# Fitting a nanobody to a VapC toxin surface

The site on this bacterial VapC family toxin, part of a type II toxin-antitoxin system, posed a problem of mixed chemistry. Its mostly helical surface placed glutamates and arginines beside leucines and aromatic rings. A binder had to cover nonpolar groups without stripping water from their charged neighbours and leaving them unpaired.

Target sequence: MSVCLDAFALLAWLQNEPGAELVEDALERAAREDIFHCFLSVINLGEVYYRLLRLRGSDEADGFWEEARKGILPVTLITPTPTRVRQAARLKANYPIAYADAFAVQLAQERQVPLLTGDPELKVLEQAKVLALAWLTPY

Starting nanobody: QLQLVESGGGLVQPGGSLRLSCEASGFVFSIHSMGWYRQAPGKQRELVAYITPDGSTKYADSVKGRFTISRDNAKNTVYLQMNSLRPEDTAIYYCAKSEGYLLSEENAYWGKGTPVTVSS

Backbone model:
């Protein structure tokens, strides 16, 4: 079924880090199959953007941003509405995760899809059965 | 099956022009950075130019103003227009696809190459 991505997953793909092939497979599937979606919160796109700004400068970061907005990158961008913000804030209050990660978790819960990630901070959520996680690497 | 098929290389006189093409298949072309590298006999492979999915480009200093990289996502093809060719441009030219998003020598899938000779 469809998946949700977080910034960790996208950054792994950007830099060809361990697990990048799983992210690429999901993106390619979303490009080829109308019913398969890679959901991404605009908050987590913003995280990737500022990391790219630092790594590669504004030309490449702005290009990536526009590719996601225009659908050249086959992600389904999700706006953080007030309802989504409140739901993410409840997750932040209840679990020791970064606020930006809480938006990815909230989105995966809302869409009832696994969150594709390699961020070890999120292991506590799997143990608490908050959502399904699809791990980029087994460790 | 992933393939990169280069064409357009050959023998040309100094000051001449060539246009290289690289037709890609077996992956979603539109989400990858693509590029051209070259390797002269006895030398290391070096970046010539690359282009991102949205069309942003970078060039090696030695080719700026003479070479232009472009892509046509509808045809799954990347091009290198080479003008004002010099003997030092003599090399095998390789098409490269990024593994992941960012293209680098360590994270590239390589074509088989097309030879370019610039000689009187």
């Amino acid at each position: 079924m469809s998946v949700c991505l977080d910034a960790f997953a996208l950054l792994a793909w950007l830099q060809n880090e361990p697990g990048a092939e799983l992210v690429e497979d999901a993106l390619e599937r979303a490009a080829r199959e109308d019913i398969f979606h890679c959901f991404l919160s605009v908050i987590n796109l913003g995280e990737v953007y500022y990391r790219l700004l630092r790594l590669r400068g504004s030309d490449e970061a702005d290009g990536f941003w526009e590719e996601a907005r225009k659908g050249i990158l086959p992600v389904t961008l999700i706006t953080p509405t007030p309802t989504r913000v409140r739901q993410a804030a409840r997750l932040k209050a209840n679990y020791p995760i970064a606020y930006a990660d809480a938006f990815a978790v909230q989105l995966a819960q809302e869409r009832q899809v696994p969150l594709l990630t390699g961020d070890p901070e999120l292991k506590v959520l799997e143990q608490a059965k908050v959502l399904a996680l699809a791990w980029l690497t087994p460790y | 099956q992933l393939q990169l098929v280069e064409s357009g290389g050959g023998l040309v006189q100094p000051g001449g022009s060539l246009r290289l093409s690289c037709e890609a298949s077996g992956f979603v072309f539109s989400i990858h950075s693509m590029g051209w590298y070259r390797q002269a006999p006895g030398k290391q492979r070096e970046l010539v130019a690359y282009i991102t999915p949205d069309g942003s480009t970078k060039y090696a200093d030695s080719v700026k103003g003479r070479f232009t990289i472009s892509r046509d996502n509808a045809k799954n093809t990347v091009y290198l227009q080479m003008n004002s060719l010099r003997p030092e441009d003599t090399a095998i030219y390789y098409c490269a696809k990024s593994e992941g998003y960012l293209l680098s020598e360590e994270n590239a899938y390589w074509g088989k190459g097309t030879p370019v000779t610039v000689s009187s």

All structures and shifts in binding described here were computed predictions, not experimental observations. Residues are numbered sequentially along each chain, not by an antibody scheme, and belong to the nanobody unless marked as the target's.

At the start, CDR1 rested against target W13, E24, E28, L73 and P74, while CDR2 met target R56, E60, G63 and E67. CDR3 formed backbone hydrogen bonds with target W13 and L14, and its K97 paired with target E24. Each step was made from, and compared with, the best design so far, called the incumbent.

## 1. D54->G

With D54->G, the design was expected to be a weaker binder, and the start remained the incumbent. In CDR2, D54 had leaned on target G63 and E67 and made a backbone hydrogen bond to that glutamate, despite their like charges. The variant adopted a different pose, with G54 only grazing target W13, N16 and A20, so the comparison involved more than the removal of a charge.

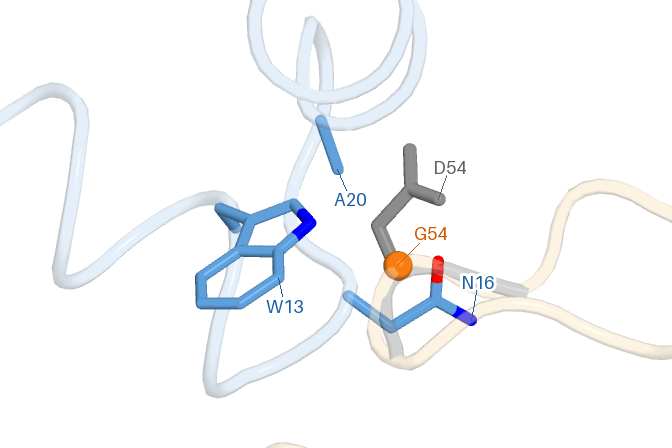
D54->G near target W13, N16 and A20, with the old binder laid onto the new pose, the old side chain in gray, the new residue in orange and target residues in blue. In every panel, a dashed line is a polar contact in that particular model; only those that persist from model to model count as bonds in the text.

## 2. D54->F/Y101->M

D54->F/Y101->M also gave a weaker predicted binder and was dropped. Y101 of CDR3 had nestled among target W13, L14, F64 and E67, hydrogen bonding to the last. Methionine reached only target W13 and L14, while F54 moved against much of the tyrosine's former surface in a shifted pose. Losing the ring and hydroxyl plausibly hurt, but neither change was isolated.

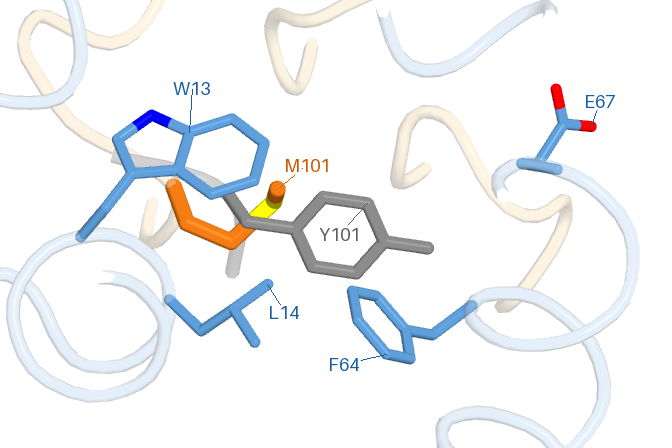
Y101->M with target W13, L14, F64 and E67.

## 3. F27->V/T52->H/G100->W

The combination F27->V/T52->H/G100->W was expected to bind more weakly and was not kept. G100 in CDR3 had offered a backbone hydrogen bond to target E24. Tryptophan instead spread over target L14, Q15, L52, R56 and E60. V27 stayed marginal, and H52 held no steady contact. The pose shifted, separating H32 from target E24 and breaking the bond from Y50 to target R56, so the added surface may have come at the expense of the existing fit.

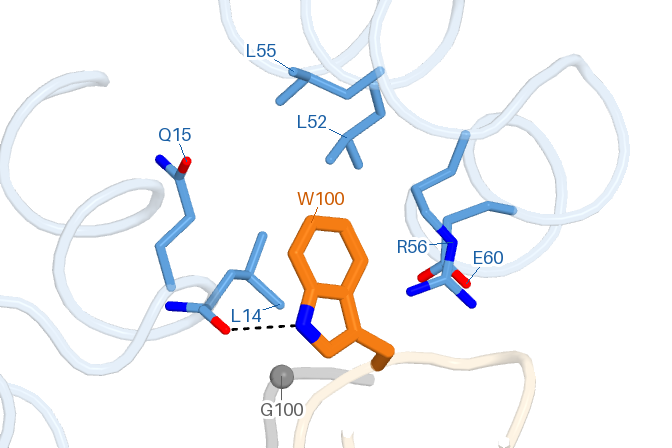
G100->W with target L14, Q15, L52, R56 and E60, the old binder laid onto the new pose.

## 4. F27->R/D54->N/Y101->W

A far weaker binder was expected from F27->R/D54->N/Y101->W, and the incumbent stood. The variant could not be placed reliably on the target, leaving no new contacts to interpret. Tryptophan may have fitted poorly where Y101 had met target W13, L14, F64 and E67, although either accompanying change could have contributed.

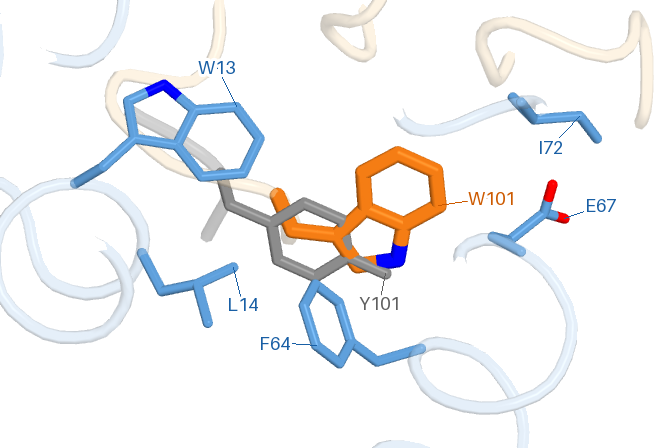
Y101->W with target W13, L14, F64, E67 and I72.

## 5. P53->L

P53->L left predicted binding about the same and was not adopted. The CDR2 proline had touched target E67. Leucine kept that contact, added a backbone hydrogen bond to it and reached target I72. Meanwhile, I31 exchanged target W13 and L73 for L27 and E28, and Y50 lost its bond to target R56. Gains and losses appeared to cancel.

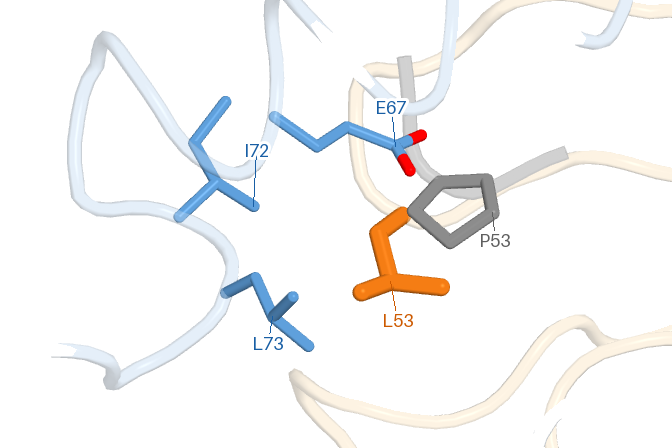
P53->L beside target E67, I72 and L73.

## 6. S30->R/P53->L/E99->K

The design carrying S30->R/P53->L/E99->K was expected to be a far stronger binder and became the incumbent. S30 in CDR1 had only brushed target I72, whereas arginine hydrogen bonded to the backbone of target A31. L53 lay against target E67, I72 and L73. In CDR3, K99 settled onto target N16, which glutamate had scarcely reached. H32 also gained a hydrogen bond to target E28.

Since P53->L alone had been neutral, the gain presumably needed one or both of the other changes, perhaps together with leucine. Both made the nanobody more positive, which may have suited this glutamate-rich site even though neither formed a salt bridge.

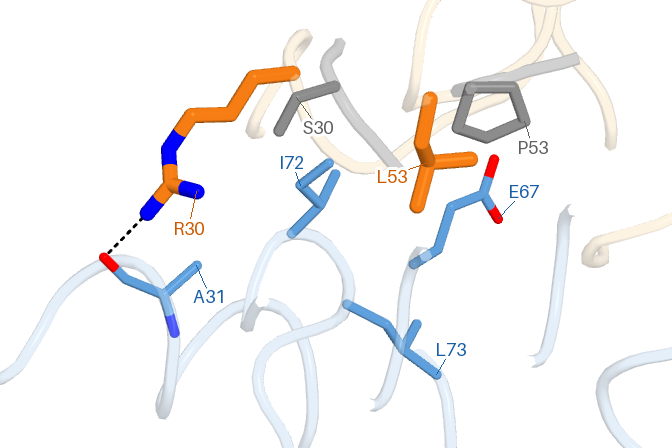
P53->L and S30->R with target A31, E67, I72 and L73.

## 7. D54->G

On this background, D54->G yielded a stronger predicted binder and was carried forward. Glycine preserved the backbone hydrogen bond to target E67 while removing the carboxylate beside it, and K58 gained a salt bridge to target E60. Relief of repulsion was a likely reason. The same change had accompanied a different pose in step 1, suggesting that the changes from step 6 now held the nanobody in place well enough for it to benefit.

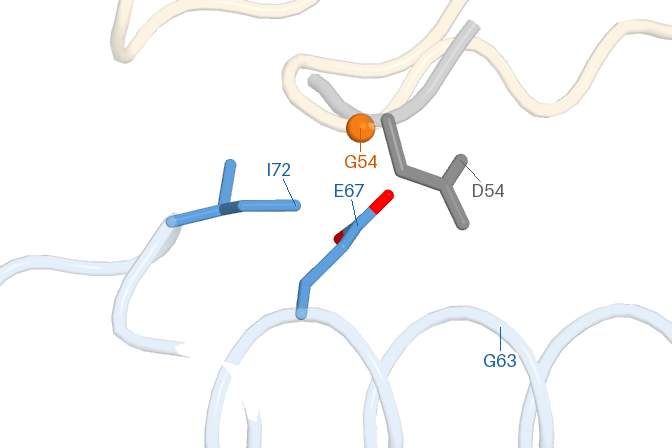
D54->G near target G63, E67 and I72.

## 8. S33->V/L102->I

S33->V/L102->I was expected to make a stronger binder, and both changes entered the incumbent. Position 33 in CDR1 had no steady target contact before or after. I102 in CDR3 retained leucine's backbone pairing with target L14 and its packing against target L14 and R56, but no longer met target L52. These contacts did not explain the gain. The two beta-branched residues might have favored useful loop conformations.

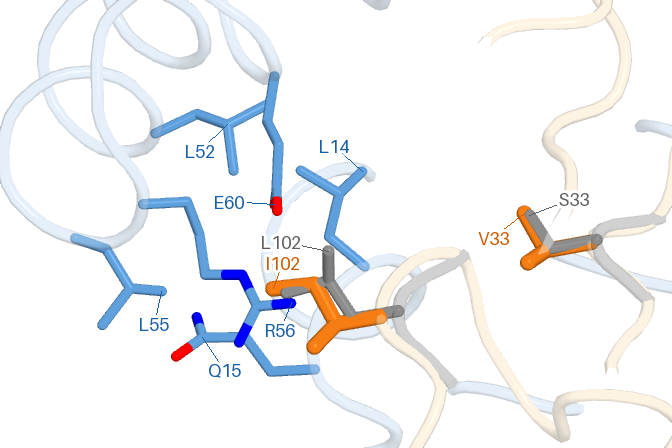
L102->I and S33->V with target L14, Q15, L52, L55 and R56.

## 9. K97->N/I102->T/N107->Q

Predicted binding became far weaker with K97->N/I102->T/N107->Q, so these CDR3 changes were discarded. N97 lost the salt bridge to target E24. T102 hydrogen bonded to target R56 and the backbone of target L14, but gave up isoleucine's packing. Q107 engaged target N16 much as asparagine had, making the other two changes the likelier causes.

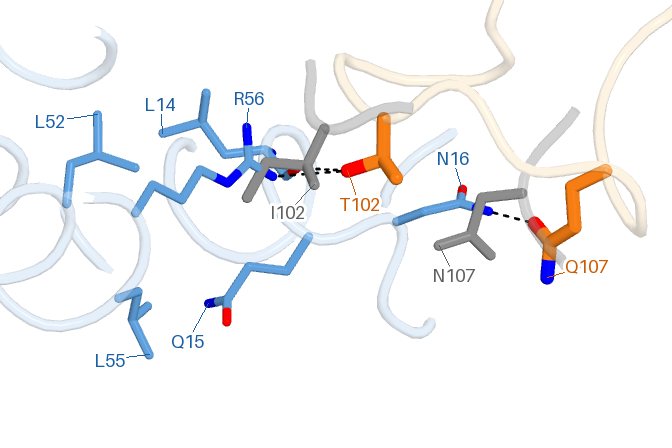
I102->T and N107->Q with target L14, Q15, N16 and R56.

## 10. F27->I/T52->I

The F27->I/T52->I variant was expected to be a weaker binder and was set aside. In the incumbent, T52 of CDR2 hydrogen bonded to target E67. Isoleucine replaced that bond with packing against target G63 and E67, possibly a poor exchange beside a carboxylate, even though L53 gained a backbone bond there. Position 27 remained peripheral, but neighbouring V28 lost contact with target R32, so either change could have been responsible.

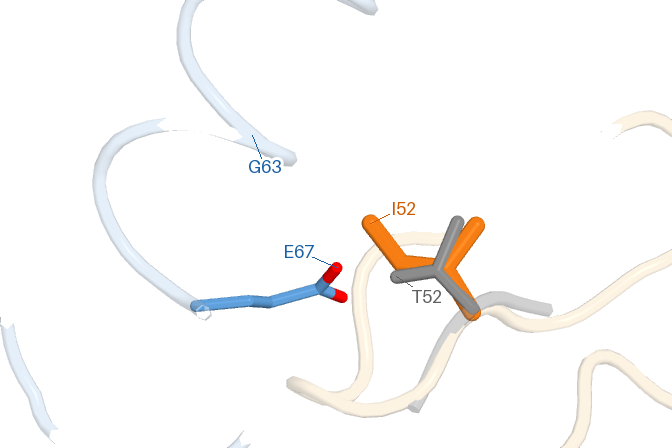
T52->I beside target G63 and E67.

## 11. F27->H

F27->H alone produced a far weaker predicted binder, leaving the incumbent in place. Both rings only skimmed target E28, with histidine also grazing target R32. Next door, however, V28 lost its backbone hydrogen bond to target E28 and its packing against target E28 and R32. This suggested that F27 supported the shape of CDR1 while contributing little direct contact.

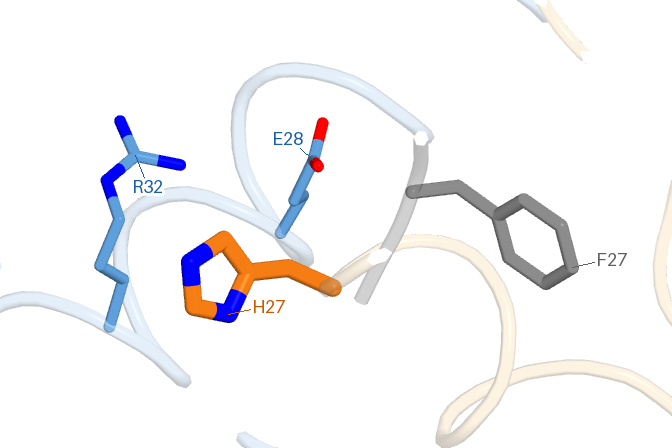
F27->H near target E28 and R32.

## 12. I31->R

After I31->R, the nanobody was expected to be a far weaker binder, and the change was rejected. The CDR1 isoleucine had fitted against target L27, E28 and P74, of which arginine kept only E28. V28 and R30 also lost their hydrogen bonds to the target. Despite the nearby acids, this position seemed to need compact nonpolar packing more than positive charge.

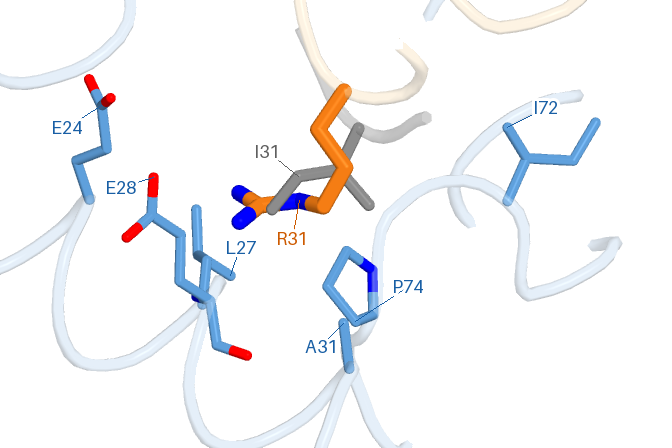
I31->R with target E24, L27, E28, A31 and P74.

## 13. S56->K/S98->N/G100->Y

S56->K/S98->N/G100->Y was expected to weaken binding greatly and was not retained. K56 drew closer to target G63, and position 98 still made no steady contact. Where G100 had lightly touched the surface, tyrosine pressed against target W13 and L14. Y101 lost both its packing with target W13 and its backbone pairing with target L14, as though the new ring competed with it for space.

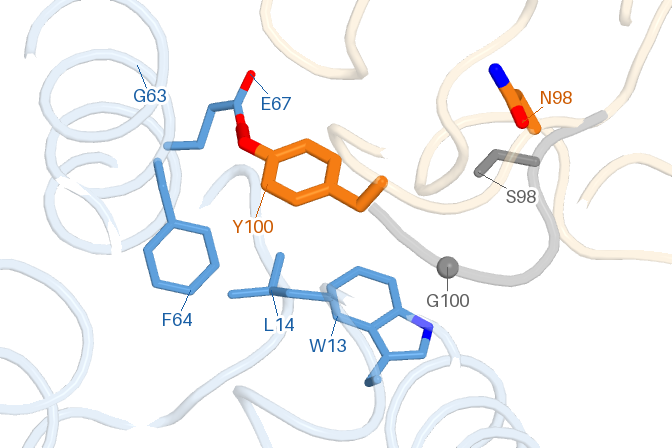
G100->Y and S98->N with target W13, L14, G63, F64 and E67, the old binder laid onto the new pose.

## 14. S56->D

S56->D was expected to make neither a stronger nor a weaker binder, so serine stayed. This CDR2 residue had sat at the fringe of target G63 and E67. Aspartate brought a like charge near target E67 without evident cost, perhaps because water screened the pair at the edge of the interface.

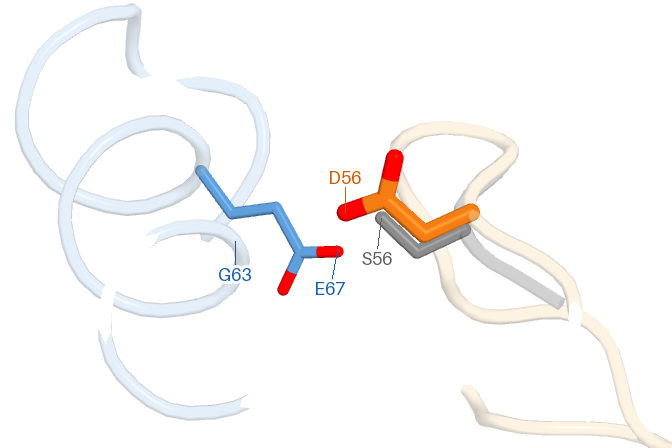
S56->D near target G63 and E67.

## 15. H32->A

Predicted binding was essentially unchanged by H32->A, and the incumbent was kept. The CDR1 histidine had rested on target E24 and hydrogen bonded to target E28, while alanine did neither. Those contacts apparently added little net benefit, as can happen when a polar bond merely replaces one with water.

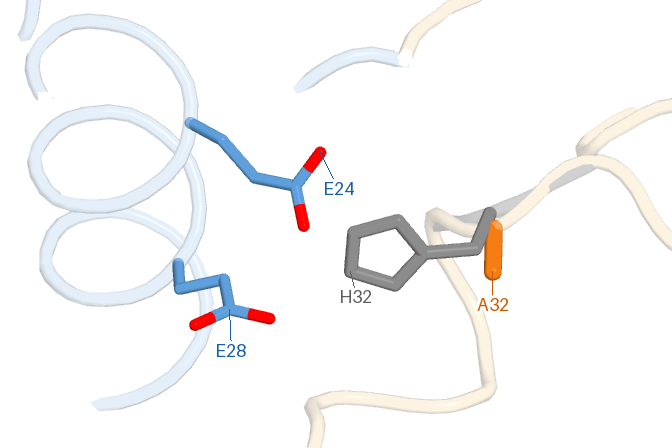
H32->A with target E24 and E28.

## 16. Y50->E/K97->N

A weaker binder was expected from Y50->E/K97->N, and neither change was kept. In CDR2, tyrosine's hydrogen bond to target E60 gave way to two neighbouring negative charges. N97 again lost the salt bridge to target E24, and H32 lost its bond to target E28. Depriving these glutamates of side-chain partners was a plausible cause, though the two changes could not be separated.

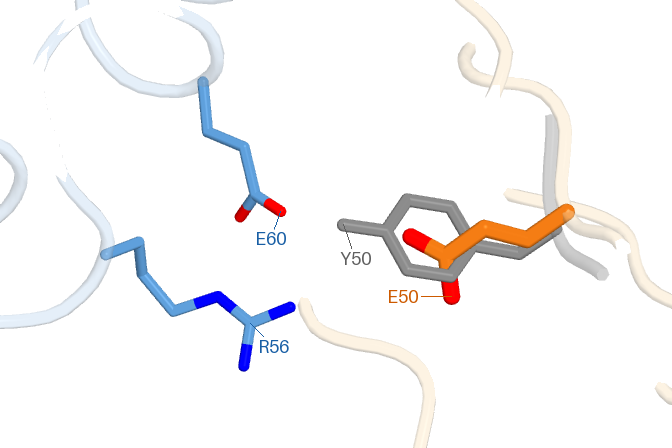
Y50->E beside target R56 and E60.

## 17. I102->Q

With I102->Q, the design was expected to be a far weaker binder and did not replace the incumbent. Glutamine touched and hydrogen bonded to target R56, but lost isoleucine's packing and backbone pairing with target L14. Y101 lost its backbone bond to that leucine too. As with threonine in step 9, a new polar bond seemed unable to compensate for lost nonpolar contact.

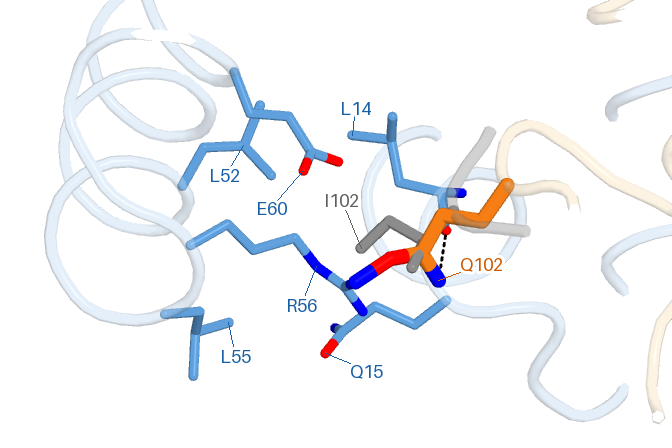
I102->Q with target L14, Q15, L52, L55 and R56.

## The resulting design

The best design was the incumbent from step 8, carrying S30->R/S33->V/P53->L/D54->G/E99->K/L102->I. It was expected to be a far stronger binder than the start, and its interface was predicted with confidence.

Final nanobody: QLQLVESGGGLVQPGGSLRLSCEASGFVFRIHVMGWYRQAPGKQRELVAYITLGGSTKYADSVKGRFTISRDNAKNTVYLQMNSLRPEDTAIYYCAKSKGYILSEENAYWGKGTPVTVSS

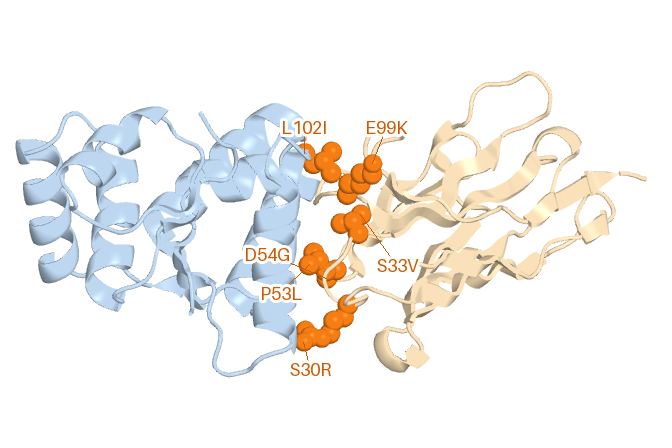
The whole final complex, with the target in pale blue, the binder in pale orange and side chains that differ from the start as orange spheres.

## What this target wanted from a binder

In CDR3, the predictions favored tyrosine at 101 against target W13, L14, F64 and E67, followed by a branched nonpolar residue at 102, with both backbones bonded to target L14. In CDR1, they favored nonpolar I31 against target L27 and P74, with F27 apparently supporting the loop.

Around this packing, the preferred design gave the target's glutamates partners: K97 for target E24, Y50 and K58 for target E60, and T52 and Y101 for target E67. R30, L53 and K99 were favored as a group, as were V33 and I102. Glycine at 54 helped only after the first group was present. H32->A and S56->D were tolerated.

The predictions argued most directly against histidine at 27, arginine at 31 and glutamine at 102. Combined changes also cautioned against bulky rings at 100, replacing Y101, removing the charge at 97 or the hydroxyl at 52, and placing an acid at 50. Overall, they favored added positive charge only where the nonpolar packing and backbone hydrogen bonds at the core were preserved.